# Minibinder replacements against a Limimaricola response regulator receiver protein

The target is a response regulator receiver protein from Limimaricola.

Target sequence: MQYPVPDAAPEDRGSDPARIVIEVLARLKQLAPAGFALGLHIRFMTPRYMFEAYPAEWLEIYGREGLLMRDPTVRWAIGNHGAIRWSDFDEPEENGIFARARGFGLNHGHMRSIHQDGELSFGGFARTDREFTDREIDEIGALVQRLHDATHARETLGTEASARIHDMAVVMTRTAHPEG

Starting binder sequence: DEMEEHFRARASTLERAPDEYFEANFRFFRDLLRILERMDRDDGEFDDEIEFVERILEFLERERERREALRELRR

Co-folded model of the target and the binder:
């Protein structure tokens, strides 16, 4: 089975999904220096690929306390397409997610959500120092779209490529935010 | 069956969840069902996801009843 071969320069590197993922994740880490969490191709509340680059202590608390189920950005991402700044949510509660995340340097952020062809991908992106600019939000959105497309759940991904992408998710979480 | 695999995994996690997190899951999945039903404007686009969430809610209700019954027996 063959898809149409693109007319490309002799060094066509654009068809390797794992290489695309590496390149995009590296750029996302630059744009969101306080970290991010990104789930791709979510079905039945389960992402096919999950990338986490928030501080390890925050990720541990978030998982241990089941904060996913109380996170208003998650509910927003499931019901909407596009982006929203964390500052645009109405009311941070006293034990709310935003206030707790600020304790780990997650002071400013936004959620990006893609609903396309019945598939959902979304993630939150953070920085400590200032709000993201509109251009940064747009660039992150294009990068997330690129990941969504490169990791589509269609049968064009082989078992080996899928395994490499999963391995990168594990390595990223452990090396981006080591415990101090 | 992809849905069944995810359902069993989620159900296993919920069986082990402390009561506080268990109730948070109830609220979350009820809200999610409302979101999915609102989004389901075209024929059948979200039918599988809605079915999954309905199964989770049914499981949560049965598990809540089981936990209450066990608490009564232990008194």
């Amino acid at each position: 089975m063959q898809y149409p071969v693109p007319d490309a320069a002799p060094e066509d590197r654009g068809s390797d999904p794992a290489r695309i993922v590496i390149e995009v994740l590296a750029r996302l880490k630059q744009l969101a220096p306080a970290g991010f969490a990104l789930g791709l191709h979510i079905r039945f509340m389960t992402p096919r690929y999950m990338f986490e680059a928030y501080p390890a202590e925050w990720l541990e608390i978030y998982g241990r306390e089941g904060l996913l189920m109380r996170d208003p950005t998650v509910r927003w991402a499931i019901g909407n397409h596009g982006a929203i700044r964390w500052s645009d949510f109405d009311e941070p509660e006293e034990n709310g997610i935003f206030a707790r995340a600020r304790g780990f340097g997650l002071n400013h952020g936004h959620m990006r959500s893609i609903h396309q062809d019945g598939e959902l991908s979304f993630g939150g992106f953070a920085r400590t120092d200032r709000e993201f600019t509109d251009r940064e939000i747009d660039e992150i959105g294009a990068l997330v779209q690129r990941l969504h497309d490169a990791t589509h759940a269609r049968e064009t991904l082989g078992t080996e490529a899928s395994a490499r992408i999963h391995d990168m998710a594990v390595v990223m979480t452990r090396t981006a935010h080591p415990e101090g | 069956d992809e849905m069944e695999e995810h359902f069993r995994a989620r159900a296993s996690t919920l069986e082990r969840a402390p009561d506080e997190y268990f109730e948070a899951n109830f609220r979350f999945f009820r809200d999610l069902l409302r979101i999915l039903e609102r989004m389901d404007r075209d024929d059948g686009e979200f039918d599988d996801e809605i079915e999954f969430v309905e199964r989770i809610l049914e499981f949560l209700e049965r598990e809540r009843e089981r936990r209450e019954a066990l608490r009564e027996l232990r008194r």

All structures and binding changes described here are computational predictions, not experimental observations.

## Around target Phe44 and Met69

Judged against the starting design, M3F is predicted to diminish binding. Met3, in the binder's first helix, packs against Phe44 in a target loop. Phenylalanine keeps that contact, but the binder shifts and its His6 loses a hydrogen bond to target Thr46. The rigid ring may fit less easily here than flexible methionine. The starting sequence remains the working design.

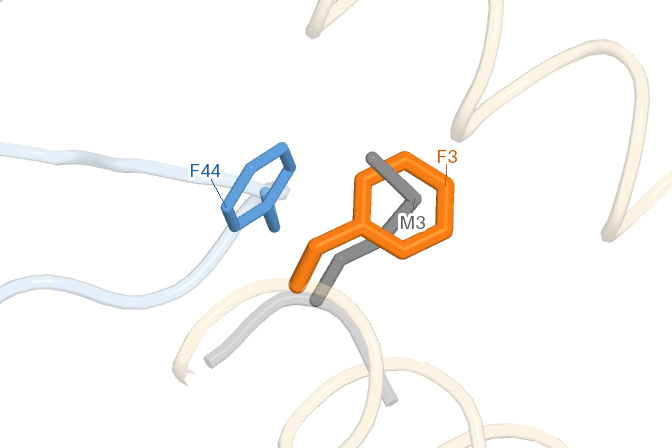
M3F beside target Phe44, with the old side chain in gray, the new one in orange and target residues in blue. Only one of the repeated predictions is pictured each time, with dashes for its possible hydrogen bonds; a bond that most other predictions lack is treated as absent in the text.

Predicted binding after L32W/F52V is much weaker. Leu32 in binder helix 2 lies against target Met45 and Ile78, while Phe52 in helix 3 rests on target Phe44. The variant has no reliable docked position and is dropped. Tryptophan could crowd the first site and valine could underfill the second, but their effects cannot be separated.

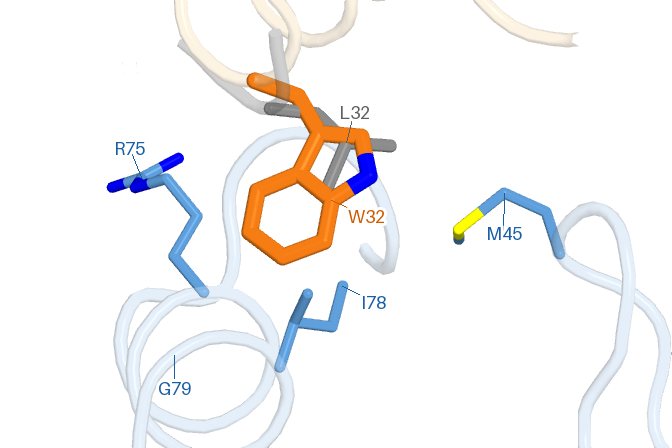
L32W with target Met45, Arg75, Ile78 and Gly79, the variant overlaid on the earlier design's pose.

The computed verdict on N25Y is a large loss in affinity. Asn25 in binder helix 2 packs against target Met69, and with tyrosine there the model cannot place the binder with confidence. Aromatic rings often pair well with methionine, so the loss suggests that something about asparagine's compact, polar side chain suits this spot. Asn25 stays.

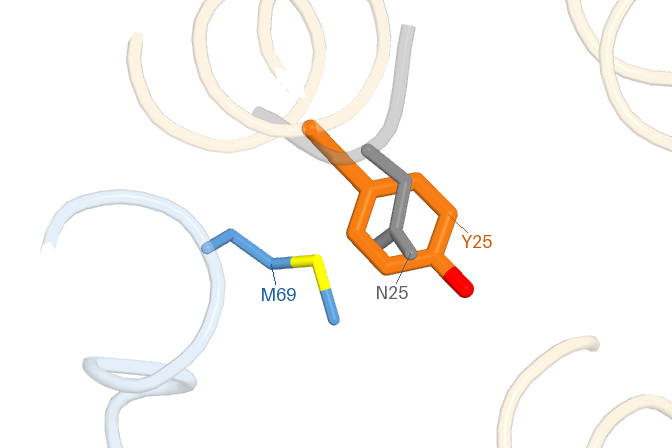
N25Y next to target Met69.

Against the working design, M3L/N25L is expected to reduce binding sharply. The binder's Met3 contact with target Phe44 and its Asn25 contact with target Met69 give way to an uncertain binding mode. Leucine is a plausible partner for either nonpolar residue, but it branches where methionine does not and lacks asparagine's amide. Either replacement could be responsible, and neither is kept.

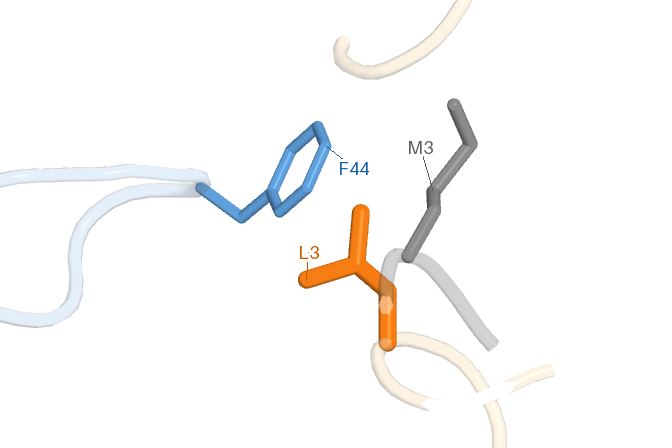
M3L near target Phe44, with the variant superposed on the earlier design's pose.

Modelled binding after H6L/M39L is far weaker. His6 in binder helix 1 packs against target Phe44 and Thr46 and hydrogen-bonds to the threonine. Met39, late in helix 2, covers target Gly79. Leucine's side chain cannot make the histidine's hydrogen bond and has less reach than methionine. No dependable complex emerges, and this discarded variant alone cannot show which change matters.

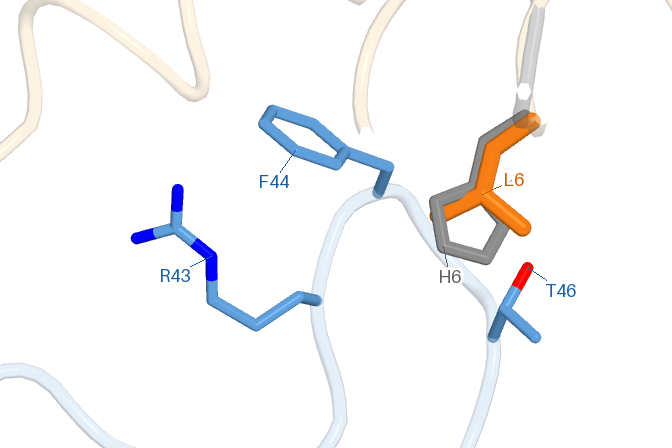
H6L with target Arg43, Phe44 and Thr46, the variant placed on the earlier design's pose.

## Target Glu65, Phe44 and the Ile78 helix

The prediction for Y21Q is a gain in affinity. Tyr21, early in binder helix 2, packs against target Glu65, whereas glutamine only brushes target Arg64, Glu65, Gly66 and Arg70. Such light contacts do not explain the gain by themselves, although a flexible, neutral amide may suit this charged surface better than a bulky ring. Y21Q is carried forward into the working design.

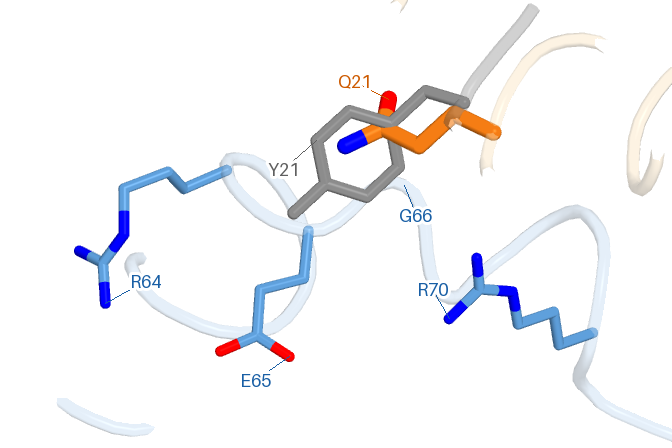
Y21Q among target Arg64, Glu65, Gly66 and Arg70.

Compared with this updated working design, F52K greatly diminishes predicted binding. Binder Phe52 packs against target Phe44, but the lysine variant docks differently. Lys52 lies against target Val171 and hydrogen-bonds to the backbone of Val170, Val171 and Arg174, near the target's C-terminus. These new bonds do not make up for the change, which suggests that the aromatic pairing helps hold the original arrangement. Phe52 is retained.

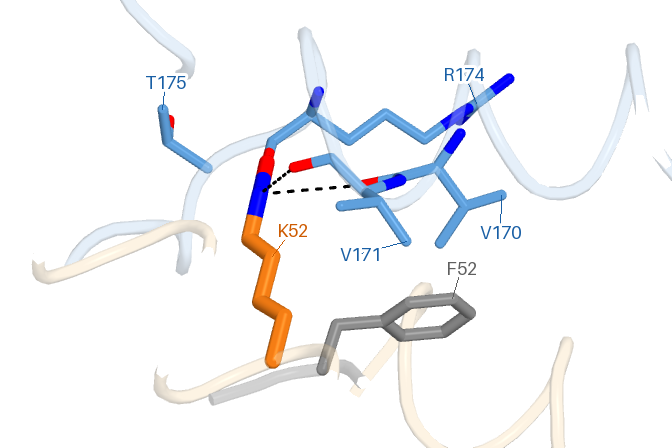
F52K with target Val170, Val171, Arg174 and Thr175, the old binder overlaid on the new pose.

Binding after I35E/F52L is computed to be much weaker. Ile35 in binder helix 2 packs against target Ile78, and binder Phe52 against target Phe44. The variant puts a charge at the first nonpolar contact and removes the ring from the second, and it finds no convincing pose. Both are plausible liabilities with unknown shares in the loss, and the pair is set aside.

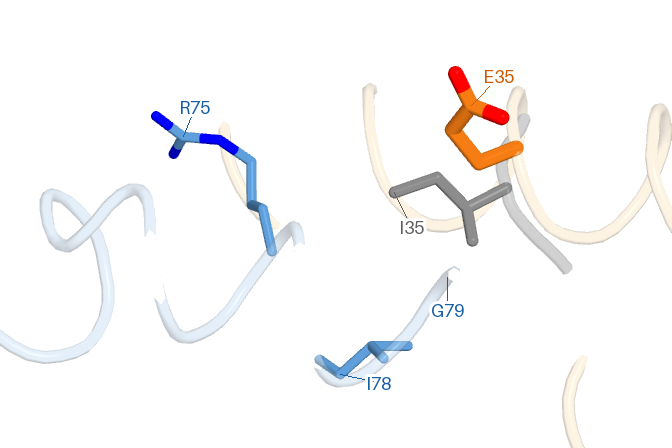
I35E near target Arg75, Ile78 and Gly79, with the variant laid over the earlier design's pose.

The model's reading of I35Q is a steep drop in affinity. The packing of binder Ile35 against target Ile78 dwindles to glancing contacts with Arg75, Ile78 and Gly79 on the same target helix. Glutamine is neutral, so this position appears to need a nonpolar surface, and avoiding a charge is not enough. The working design keeps Ile35.

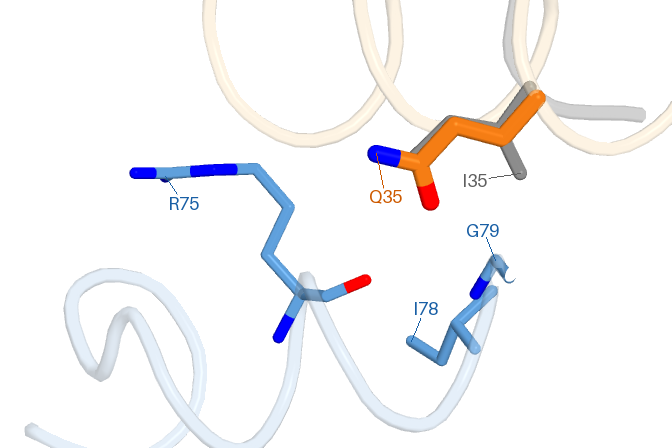
I35Q facing target Arg75, Ile78 and Gly79.

## The binder face opposite target Met45 and Met69

Relative to the working design, F29D is predicted to weaken binding severely. Phe29 in binder helix 2 packs against target Met69, while aspartate makes no lasting contact with the target. A short, charged side chain is a poor partner for methionine, and losing the ring probably leaves a gap in the packing. The replacement is not adopted.

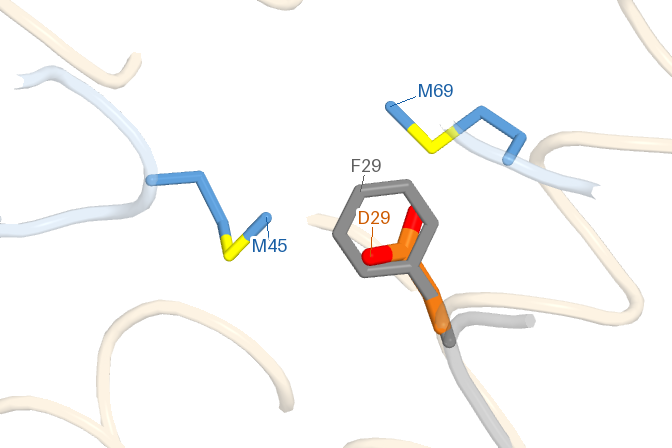
F29D with target Met45 and Met69.

Expected binding after A24N/F29L is far weaker. Ala24 in binder helix 2 grazes target Met69 and Arg70, but asparagine has no consistent target contact. Binder position 29 gives up its packing on target Met69, with leucine just reaching target Thr46 as the binder shifts. Being nonpolar may not suffice at position 29, though A24N could also contribute. Neither replacement is carried forward.

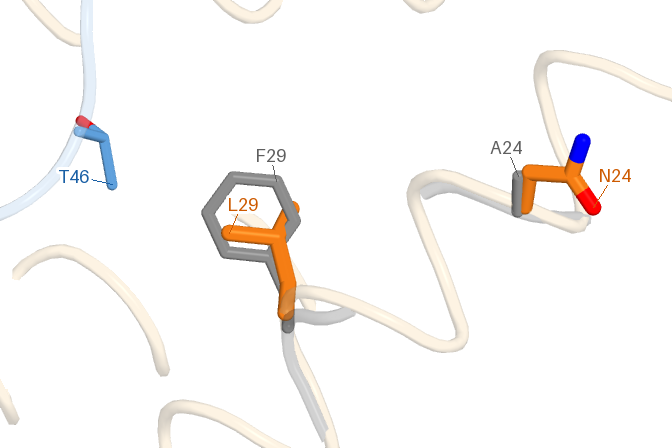
A24N/F29L with target Thr46, the old binder superposed on the new pose.

The computed outcome of N25V is a large loss in affinity. Binder Asn25 again gives up its place against target Met69, and no trustworthy pose results. Valine is small, so excess bulk cannot account for every loss at this position. Tyrosine, valine and leucine (the last tried only with M3L) all lack asparagine's amide, which may matter in a way the packing contact does not reveal. Asn25 stays.

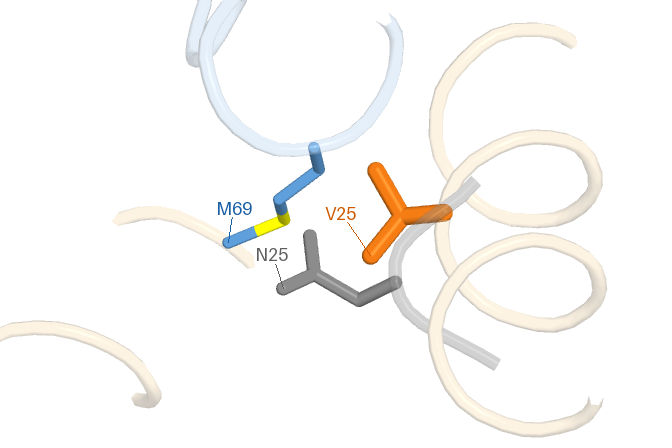
N25V beside target Met69.

Judged against the working design, R10T lowers predicted binding. Arg10 in binder helix 1 lightly touches target Phe44, Met45 and Met69, whereas threonine holds no steady contact. Binder Leu14 gains packing against target Met69, without offsetting the loss. Arginine's length probably lets it reach a surface that threonine cannot, and it is retained.

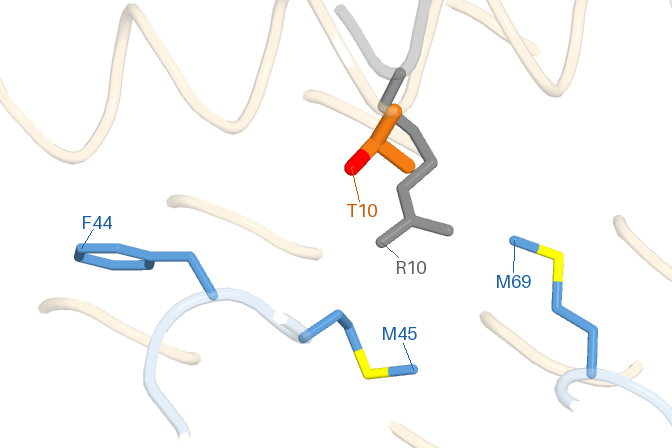
R10T with target Phe44, Met45 and Met69.

Modelled binding after F28Y/E45D is much weaker. Phe28 in binder helix 2 nestles among target Met45, Met69, Val74 and Arg75. Glu45, in a binder loop, lies against target Gly118 and hydrogen-bonds to its backbone. The variant cannot be docked with confidence and is dropped. Tyrosine's hydroxyl may be hard to accommodate in a largely nonpolar site, or aspartate may fall short of Gly118, but neither effect is isolated.

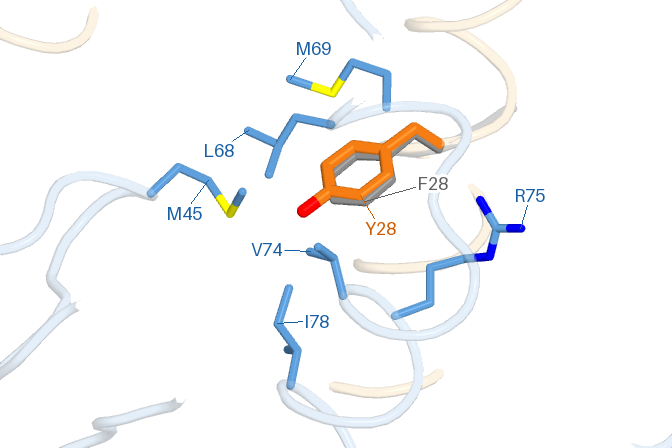
F28Y among target Met45, Leu68, Met69, Val74, Arg75 and Ile78, the variant overlaid on the earlier design's pose.

## Target Arg43, Arg75 and Gly79

The prediction for R27E/D48E is a gain in affinity. Arg27 in binder helix 2 has no stable target contact, while glutamate there skims target Arg75. In binder helix 3, Glu48 preserves Asp48's salt bridge to target Arg43 and its packing on target Phe44. Binder Phe28 also gains a contact with target Leu68. The charge reversal may suit the nearby target arginines, and the longer acid may ease the salt bridge, but neither can be credited alone. Both replacements join the working design.

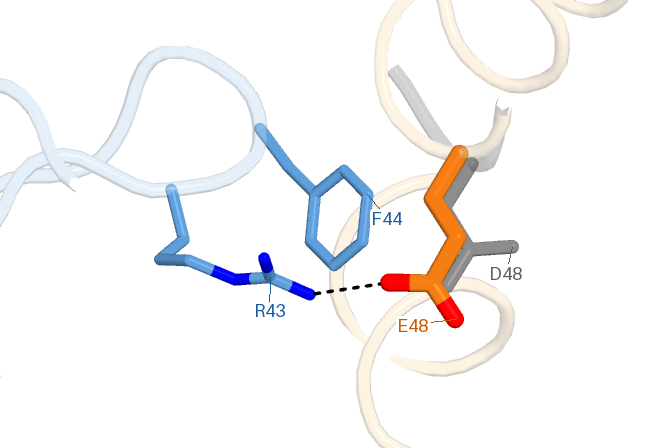
D48E beside target Arg43 and Phe44.

Against that working design, M39L confers essentially no change in predicted binding. Binder Met39 packs against target Ile78, Gly79 and His115, and leucine keeps only the Gly79 contact. Methionine's extra reach therefore seems to add little. This also points to H6L as the likelier cause of the loss with H6L/M39L, although that variant had a different background. Met39 stays.

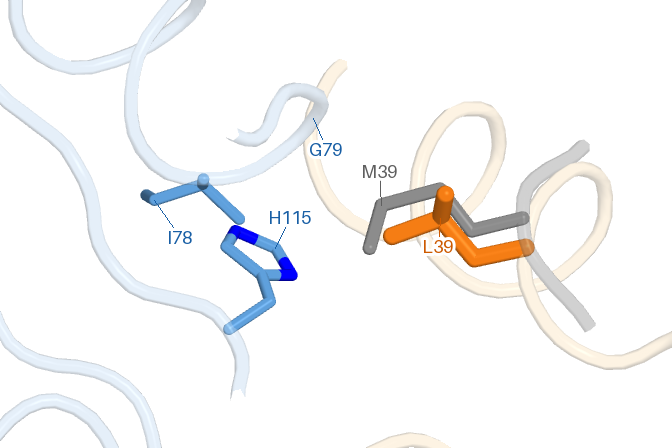
M39L with target Ile78, Gly79 and His115.

## The whole interface

The best design is Y21Q/R27E/D48E, which is predicted to bind far better than the starting sequence and has a confidently modelled interface.

Final binder sequence: DEMEEHFRARASTLERAPDEQFEANFEFFRDLLRILERMDRDDGEFDEEIEFVERILEFLERERERREALRELRR

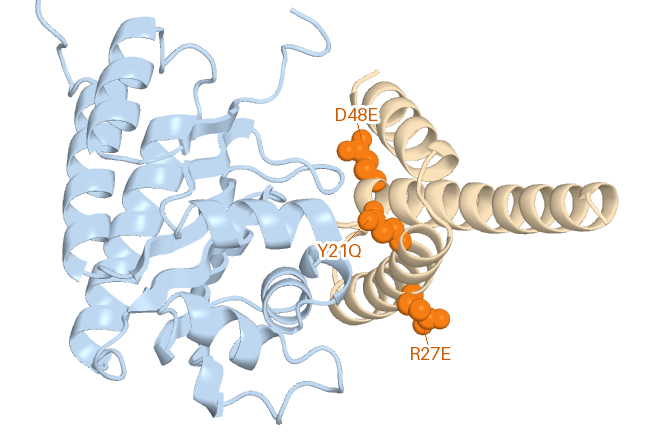
The final complex, with the target in pale blue, the binder in pale orange and side chains that differ from the start as orange spheres.

The predictions favor a binder that surrounds target Phe44 and covers the nonpolar patch formed by target Met45, Met69, Val74 and Ile78. Around Phe44, they favor an aromatic ring at binder position 52, a flexible methionine at 3 and histidine at 6. Binder Glu49 and Arg10 add hydrogen bonds to the backbone of target Phe44 and Met45, respectively. Along the patch, binder Phe28, Leu32 and Ile35 supply the packing, though replacements at 28 and 32 appear only in pairs. Phe29 and Asn25 are also preferred, and position 39 accepts either methionine or leucine.

At the edges, the predictions favor polar side chains matched to the target's arginines. In the final model, binder Gln21 hydrogen-bonds to the backbone of target Arg64, while binder Asp31 and Glu48 form salt bridges with target Arg75 and Arg43, respectively. Glu27 is supported only together with Glu48.

The predictions disfavor charge at binder positions 29 and 52, a polar side chain at 35, a ring at 3 and a short side chain at 10. They also disfavor trading Asn25 for a more hydrophobic residue, even though it faces a target methionine.